# An antibody Fv against a bacterial cyclase, mutation by mutation

The antibody covers a largely hydrophobic surface of a bacterial cyclase, where strands from both ends of the target sequence lie beside a helical region. All structures here are computed, and every change in binding is a prediction, not a measurement.

Target sequence: MQVTAKVTIQNATYEAWYDFFLSYADRRGNFVKNEKVEKISSNEAKVSFEIIDLEGLTELSASKEIIEKEAEMGVATEII

Starting design: VH: QITLKESGPTLVKPTQTLTLTCTVSGFDDDDPYIHWIRQPPGKALEWLGVIYNPRFKLYNAAFMSRLTITKDNSKNQVVLTMNNMDPVDTATYYCARQGTNDWYFEYWGQGTLVTVSS VL: DIQMTQSPSSLSASVGDRVTITCKASQDIDDELAWYQQKPGKAPKLLIYDADTLETGVPDRFSGSGYGTDFTFTISSLQPEDIATYFCQQYKIAPLTFGQGTKLEIK

The predicted pose of the binder on its target:
Amino acid sequence: MQVTAKVTIQNATYEAWYDFFLSYADRRGNFVKNEKVEKISSNEAKVSFEIIDLEGLTELSASKEIIEKEAEMGVATEII
Amino acid sequence: QITLKESGPTLVKPTQTLTLTCTVSGFDDDDPYIHWIRQPPGKALEWLGVIYNPRFKLYNAAFMSRLTITKDNSKNQVVLTMNNMDPVDTATYYCARQGTNDWYFEYWGQGTLVTVSS
Amino acid sequence: DIQMTQSPSSLSASVGDRVTITCKASQDIDDELAWYQQKPGKAPKLLIYDADTLETGVPDRFSGSGYGTDFTFTISSLQPEDIATYFCQQYKIAPLTFGQGTKLEIK
Repeated sequence: MQVTAKVTIQNATYEAWYDFFLSYADRRGNFVKNEKVEKISSNEAKVSFEIIDLEGLTELSASKEIIEKEAEMGVATEII
Repeated sequence: QITLKESGPTLVKPTQTLTLTCTVSGFDDDDPYIHWIRQPPGKALEWLGVIYNPRFKLYNAAFMSRLTITKDNSKNQVVLTMNNMDPVDTATYYCARQGTNDWYFEYWGQGTLVTVSS
Repeated sequence: DIQMTQSPSSLSASVGDRVTITCKASQDIDDELAWYQQKPGKAPKLLIYDADTLETGVPDRFSGSGYGTDFTFTISSLQPEDIATYFCQQYKIAPLTFGQGTKLEIK
């Protein structure tokens, strides 16, 4: 399923979030394809991708490292 | 084996907050993907959002400013909260479970009527 | 968002008739389309997924076809218990969207 998500970042900049987001690109690439990222502001990004393995993606998103980093940065994600 | 049941029926006044609980039973060790979907009288179904866990939730942008979906695994419950209710939000609200890796719904709750009336 | 346009909005047919309902997507959704039956006061029941695959336990008088934007749902020989509203759902692109439905009646 193709999704487009709005990412809001409350405790970090877009650039800090984007560096973190890129650090997972290889692992994420097992579960999504056709990923595109657009900077909307210093605290907002738009991400689109096709989910090819939902179980793998949800397991990755539930990993301790990602949970802690997203909480630290104040990241919230919503489908648009 | 898998069953879902929405709380209610519910009457709310305009501007009030709606809270609905979906009780899920018969799932295995993995948390199910639970969606909220509503049907206004005589209209098409509207997808509201999905939760797998606190870190994986997807909301329909049309509702996201006032919509929250949460999960309480200790009680096998998924909770919908929708703020600032309006008469146009009058609908039957369903919780539904998607199949593995598929975004269609084999399992539905019976639905609960939410009436928003001044 | 993908709009699902369903026709007709209502249909009257006799027992034994062949019934055809169409659903058109505003964008290409490949075969990622499901069909549901909804009887009054009941939750929807999944009949068909991936445009043409019958859900387990669904009678083979129900069928679906299509790919891309144009989809067809058929009841080969209408039975009295088939009185319901039928609607499609796409799941290619979020948000998930539904057709407005076709109300089927026996005349």

Numbering runs sequentially along each chain. Antibody residues are labelled VH or VL; unlabelled residues belong to the target.

At the start, CDR-L3 lies along the target's first strand. VL Lys92 and VL Ala94 make backbone hydrogen bonds with Gln2, and VL Ala94 also rests against Met1 and Val3. VH Trp103 spans Met1, Ile51 and Leu54, while VH Tyr33 and the aromatic residues of CDR-H2 cover the helix around Leu54 and Thr58. Each variant is built on, and compared with, the best design so far, called the working design.

## 1. VH Y52H, R55L and L58F

Predicted affinity holds about level. VH His52 and VH Leu55 retain their predecessors' contacts with Thr58 and Ile67, respectively. The larger VH Phe58 reaches Ile51 as well as Ile79, but VH Tyr33 loses its hydrogen bond to the Leu54 backbone. Gains and losses may cancel, and the mutations are not kept.

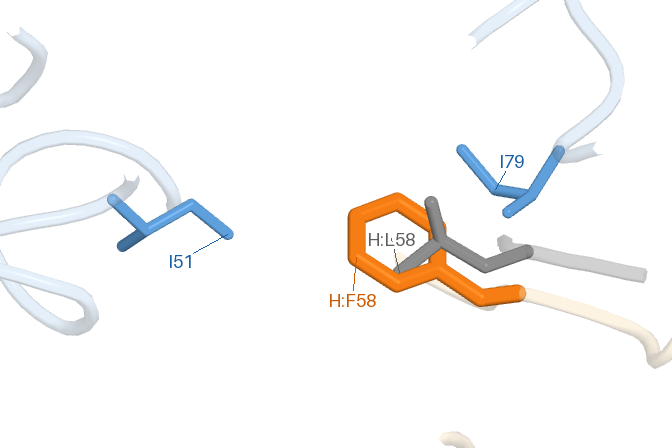
VH L58F near Ile51 and Ile79, with the old side chain in gray, the new one in orange and target residues in blue. In every panel, a dashed line is a polar contact in that particular model; only those that persist from model to model count as bonds in the text.

## 2. VL A94T

Predicted affinity falls. The variant cannot be placed reliably on the target, so its contacts are unknown. Alanine fits against Met1 and Val3 while its backbone pairs with Gln2, and threonine, which branches close to the backbone, may crowd that arrangement. Alanine stays.

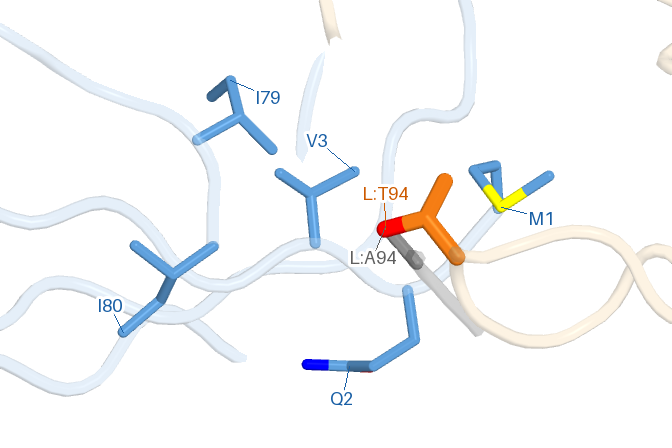
VL A94T with Met1, Gln2, Val3, Ile79 and Ile80.

## 3. VL Y91I, I93S and A94Q

These mutations bring a large fall in predicted affinity and are dropped. Again there is no dependable model of the complex. Serine may give up the packing of VL Ile93 against Gln2, and glutamine may be too long for alanine's place, but the effects cannot be separated.

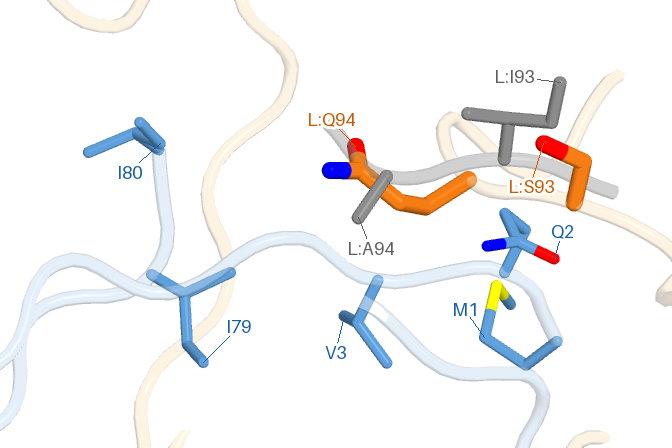
VL A94Q and I93S with Met1, Gln2, Val3, Ile79 and Ile80.

## 4. VH D28S and Y52F, with VL A94S

Predicted affinity rises sharply, and this becomes the working design. VH Phe52, lacking tyrosine's hydroxyl, meets Leu54 in addition to Thr58. VH Asn53 gains hydrogen bonds to Ser61 and the Thr58 backbone, while VH Tyr33 loses those to Thr58 and the Leu54 backbone.

VL Ser94 preserves alanine's contacts, and VH position 28 has no consistent contact before or after. A better fit along the helix is a plausible explanation, though no single mutation can take the credit.

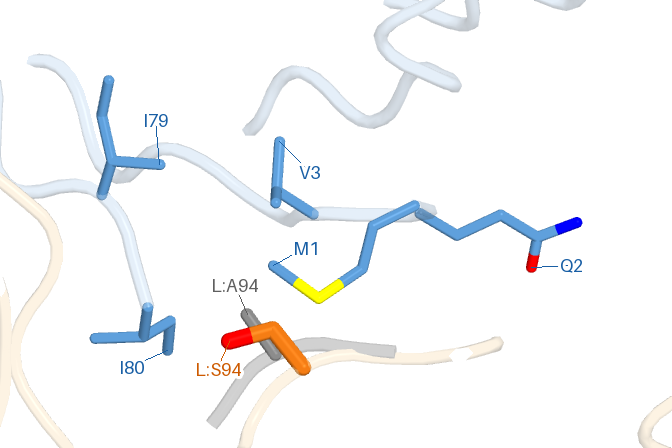
VL A94S with Met1, Gln2, Val3, Ile79 and Ile80.

## 5. VH N101P

With proline, predicted affinity falls. VH Asn101 hydrogen-bonds to the Leu54 backbone, whereas proline makes no lasting contact, and VH Phe52 also slips off Thr58. Proline cannot donate a hydrogen bond and restricts loop shape, either of which could matter. Asparagine is retained.

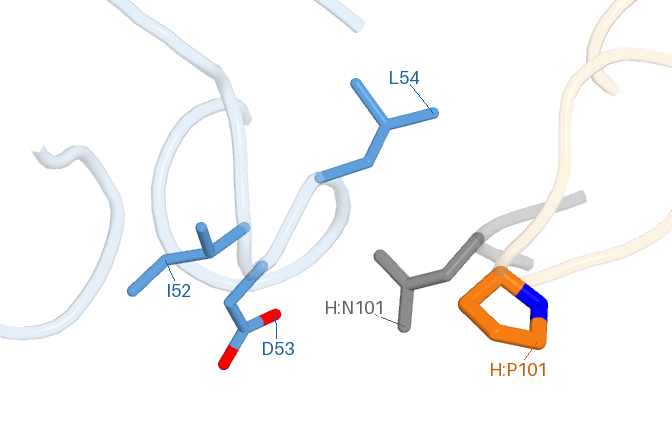
VH N101P beside Ile52, Asp53 and Leu54.

## 6. VH L58M and T100G, with VL K92A

Predicted affinity is essentially unchanged, so the working design stands. VH Met58 covers Val3 and Ile79 as leucine now does, and VH position 100 only grazes the target either way. VL Ala92 keeps the Gln2 bond, which uses backbone atoms alone. Elsewhere, VH Asn101 shifts its hydrogen bonding from Leu54 to the backbones of Ile51 and Ile52, and VL Ser94 loses its packing against Met1.

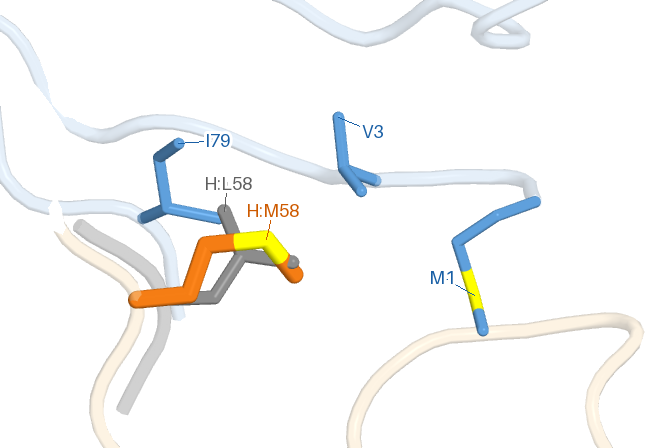
VH L58M with Met1, Val3 and Ile79.

## 7. VH L58I

Predicted affinity rises, and the mutation is carried forward. Isoleucine keeps leucine's contacts with Val3 and Ile79 and adds Ile80, although VH Phe52 loses Thr58. The two side chains are the same size but branch differently, so the gain probably comes from a closer match to these hydrophobic strand residues.

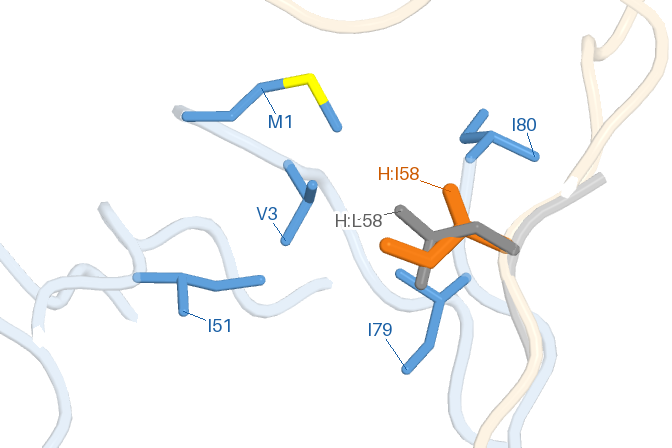
VH L58I among Met1, Val3, Ile51, Ile79 and Ile80.

## 8. VL Y91H, K92E and S94I

Predicted affinity falls steeply, and the variant is set aside. Contacts at VL positions 91 and 92 are unchanged, but VL Ile94 keeps only Met1, losing Val3 and the Gln2 bond. Packing on Ile79 and Ile80 also thins, and the backbone bond between VH Tyr59 and Ile79 disappears. Bulk at VL position 94 may push both chains away from the strands.

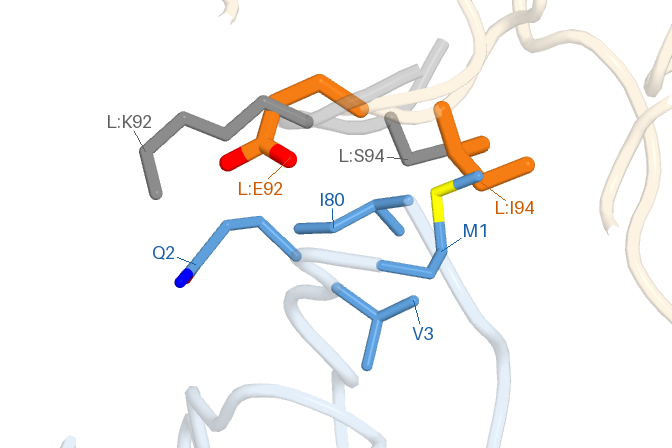
VL S94I and K92E with Met1, Gln2, Val3 and Ile80.

## 9. VH N101V, with VL Y91I and S94L

The result is a large fall in predicted affinity, and nothing is kept. VH Val101 loses asparagine's bond to Leu54, while VL Ile91, like tyrosine, only brushes Met1. VL Leu94 gives up Val3 and Gln2, and the VH Tyr59 bond to Ile79 breaks, along with some packing on Ile80. The resemblance to variant 8 suggests similar crowding.

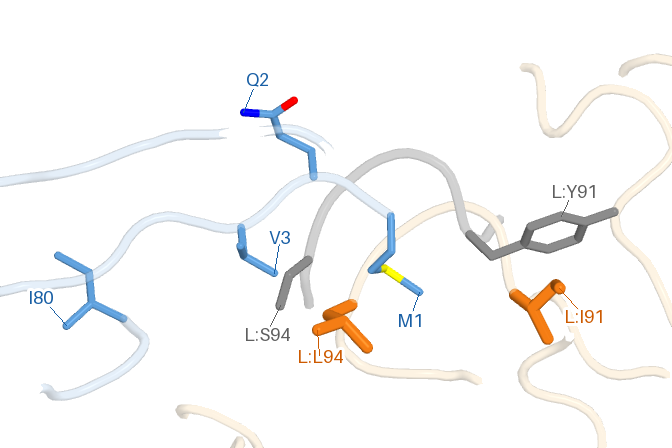
VL S94L and Y91I with Met1, Gln2, Val3 and Ile80.

## 10. VH Y33T and R55Q, with VL L96K

Predicted affinity falls far below that of the working design, which stays. No reliable placement emerges, leaving only the old contacts as clues. The mutations remove an aromatic ring from Leu54, take away the charge VH Arg55 uses in a salt bridge with Glu70, and introduce a charge where VL Leu96 meets hydrophobic Met1. Any of these could be costly.

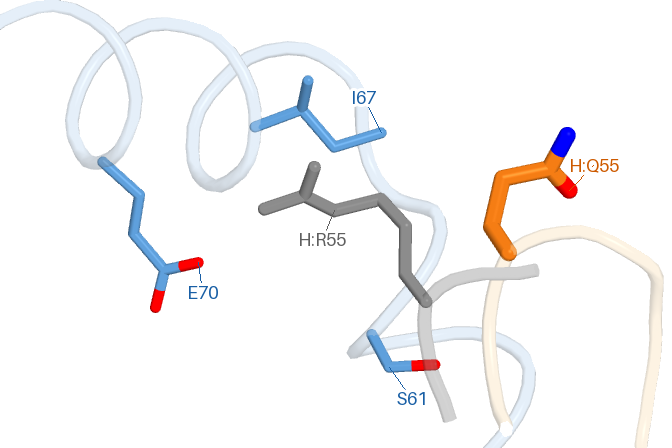
VH R55Q near Ser61, Ile67 and Glu70, with the variant superimposed on the working design's pose.

## 11. VH R55V, with VL I93G and L96Y

Predicted affinity drops sharply, and the mutations are discarded. VH Val55 touches Ser61 and Ile67 but cannot pair with Glu70. VL position 93 remains marginal, and VL Tyr96 still meets Met1, yet VL Ser94 loses its packing against Met1 and Val3. A flexible glycine and a bulky tyrosine may together unsettle CDR-L3.

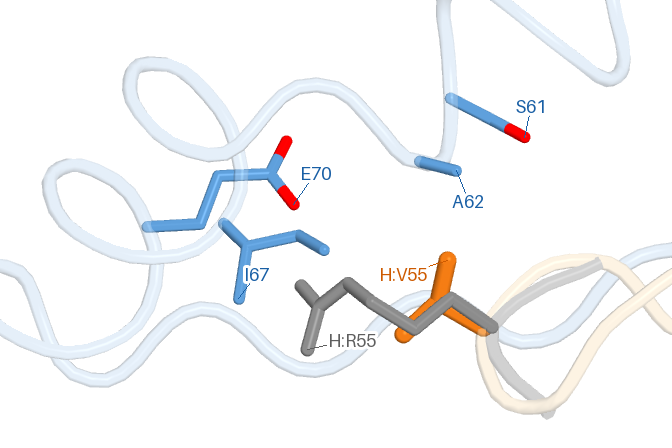
VH R55V with Ser61, Ala62, Ile67 and Glu70.

## 12. VH K57Y

Predicted affinity hardly moves. Lysine skims Ile79, and tyrosine only skims Thr77 and Ile79, while VH Asn53 loses its packing against Thr58. This position seems too peripheral for a ring to add much, and lysine remains.

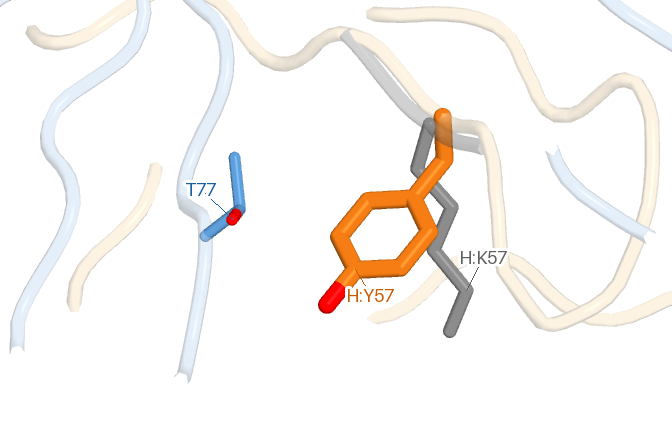
VH K57Y beside Thr77.

## 13. VH F52L, with VL I93L and L96Y

A steep fall in predicted affinity leaves the working design in place. The modelled complex is too uncertain for contacts to explain the result. VH position 52 gives up the ring that lies on Leu54, and VL L96Y recurs from variant 11, which casts suspicion on it without isolating it.

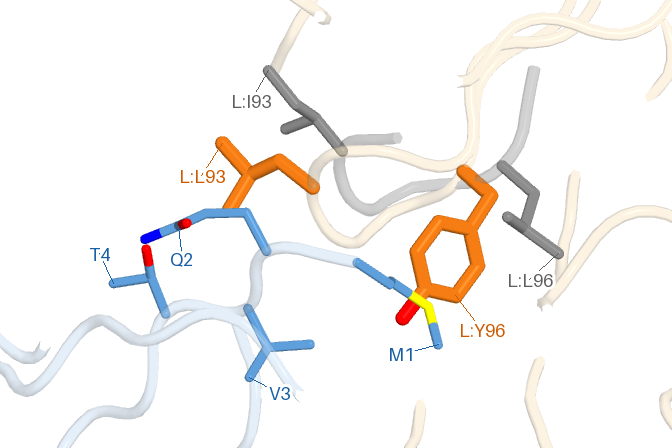
VL I93L and L96Y with Met1, Gln2, Val3 and Thr4.

## 14. VH R55N, F56Y and Y59N

Here predicted affinity falls, and the variant is not adopted. The short, neutral VH Asn55 loses the Glu70 salt bridge and most contact with Ile67. VH Tyr56 keeps Leu57 and Ile79 but trades Leu54 and Thr58 for Ser61, perhaps because its hydroxyl suits the hydrophobic patch poorly. VH Asn59 preserves the backbone bond with Ile79, and VH Phe52 regains Thr58.

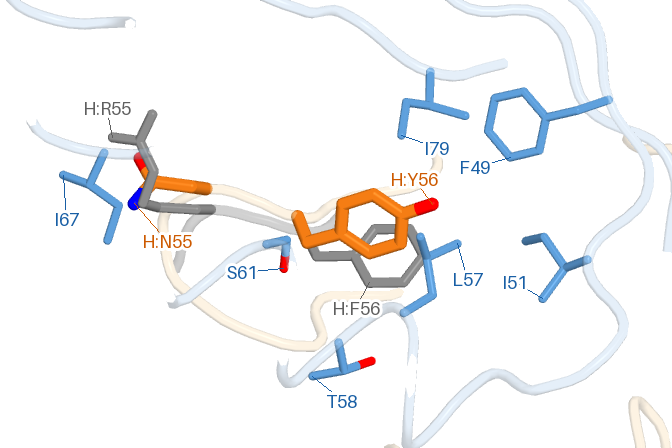
VH F56Y and R55N with target residues including Leu57, Thr58, Ser61, Ile67 and Ile79.

## 15. VH D31N, I58L and E106D

Predicted affinity falls, so the working design is retained. VH positions 31 and 106 make no consistent contact in either form. Returning VH position 58 to leucine keeps Ile79 but loses Val3 and Ile80, in line with the preference seen in variant 7. The loss of VH Asn101's bond to Leu54 and VH Asn53's packing against Thr58 may contribute.

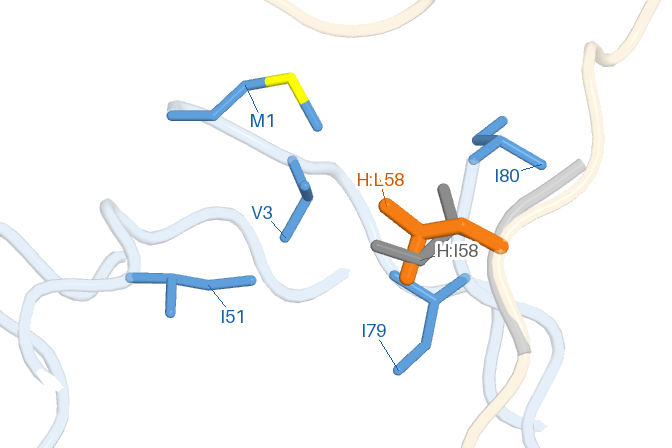
VH I58L among Met1, Val3, Ile51, Ile79 and Ile80.

## 16. VH Y59F and W103Y, with VL S94E

Predicted affinity falls a long way, and none of these is kept. The smaller ring of VH Tyr103 holds Met1 and Leu54 but misses Ile51. VH Phe59 loses the Ile79 backbone bond, and VH Ile58 and VH Ala61 leave Ile80. VL Glu94 retains serine's contacts, so any cost of its size or charge may be indirect.

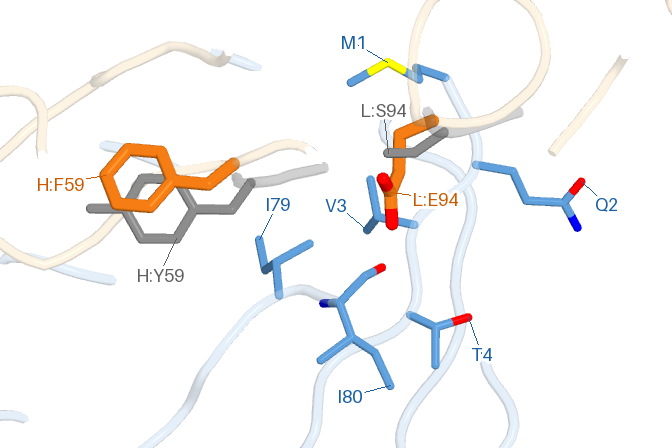
VL S94E and VH Y59F with Met1, Gln2, Val3, Thr4, Ile79 and Ile80.

## 17. VH Y59I

Predicted affinity stays about the same. Isoleucine makes the same backbone hydrogen bond with Ile79 as tyrosine, suggesting that main-chain position matters more here than the ring. The working design keeps tyrosine.

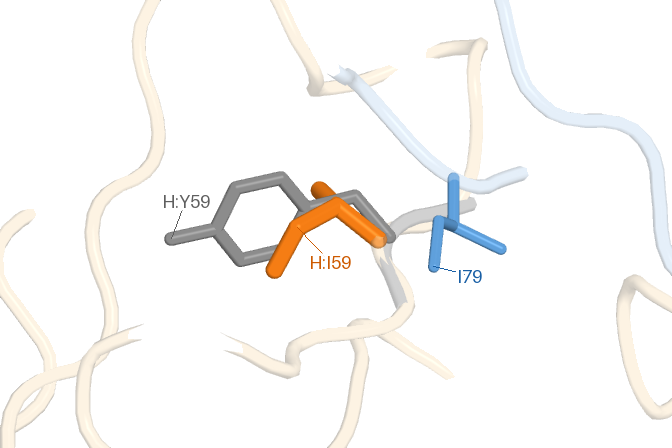
VH Y59I beside Ile79.

## The final design and what the target wants

The best design is variant 7, which carries VH D28S, Y52F and L58I with VL A94S. Its predicted affinity is far above that of the start, and its interface is modelled with confidence.

Final design: VH: QITLKESGPTLVKPTQTLTLTCTVSGFSDDDPYIHWIRQPPGKALEWLGVIFNPRFKIYNAAFMSRLTITKDNSKNQVVLTMNNMDPVDTATYYCARQGTNDWYFEYWGQGTLVTVSS VL: DIQMTQSPSSLSASVGDRVTITCKASQDIDDELAWYQQKPGKAPKLLIYDADTLETGVPDRFSGSGYGTDFTFTISSLQPEDIATYFCQQYKISPLTFGQGTKLEIK

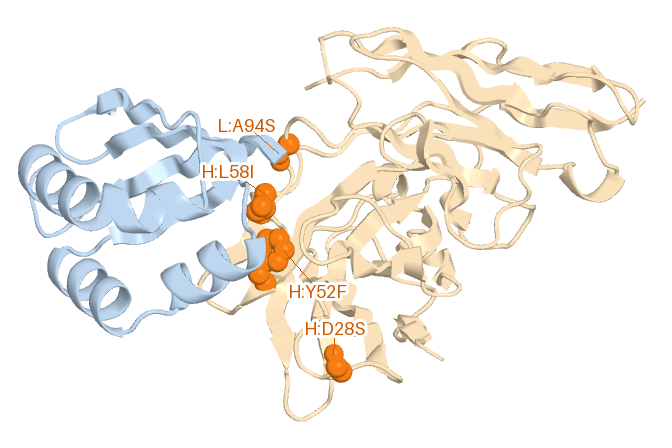
The whole final complex, with the target in pale blue, the antibody in pale orange and side chains that differ from the start as orange spheres.

Along the strands, the predictions favor backbone pairing supported by close hydrophobic packing. VL positions 92 and 94 pair with Gln2, and VH position 59 with Ile79. Of these, VL position 94 appears to need a small side chain, serine or alanine, while the others can keep their bonds through substitution. Isoleucine is preferred to leucine at VH position 58, against Val3, Ile79 and Ile80.

Around Leu54, the favored design presents the aromatic rings of VH Tyr33, Phe52, Phe56 and Trp103. Polar partners complete the site: VH Asn101 for the Leu54 backbone, VH Asn53 for Thr58 and Ser61, and VH Arg55 for Glu70. Most of these preferences are inferred from contacts and combined mutations, and VH Arg55 is replaced without net cost in variant 1.

The predictions argue against proline at VH position 101 and side chains larger than serine at VL position 94. More tentatively, they discourage shrinking VH Trp103 or placing charge or aromatic bulk at VL position 96, where leucine rests against Met1.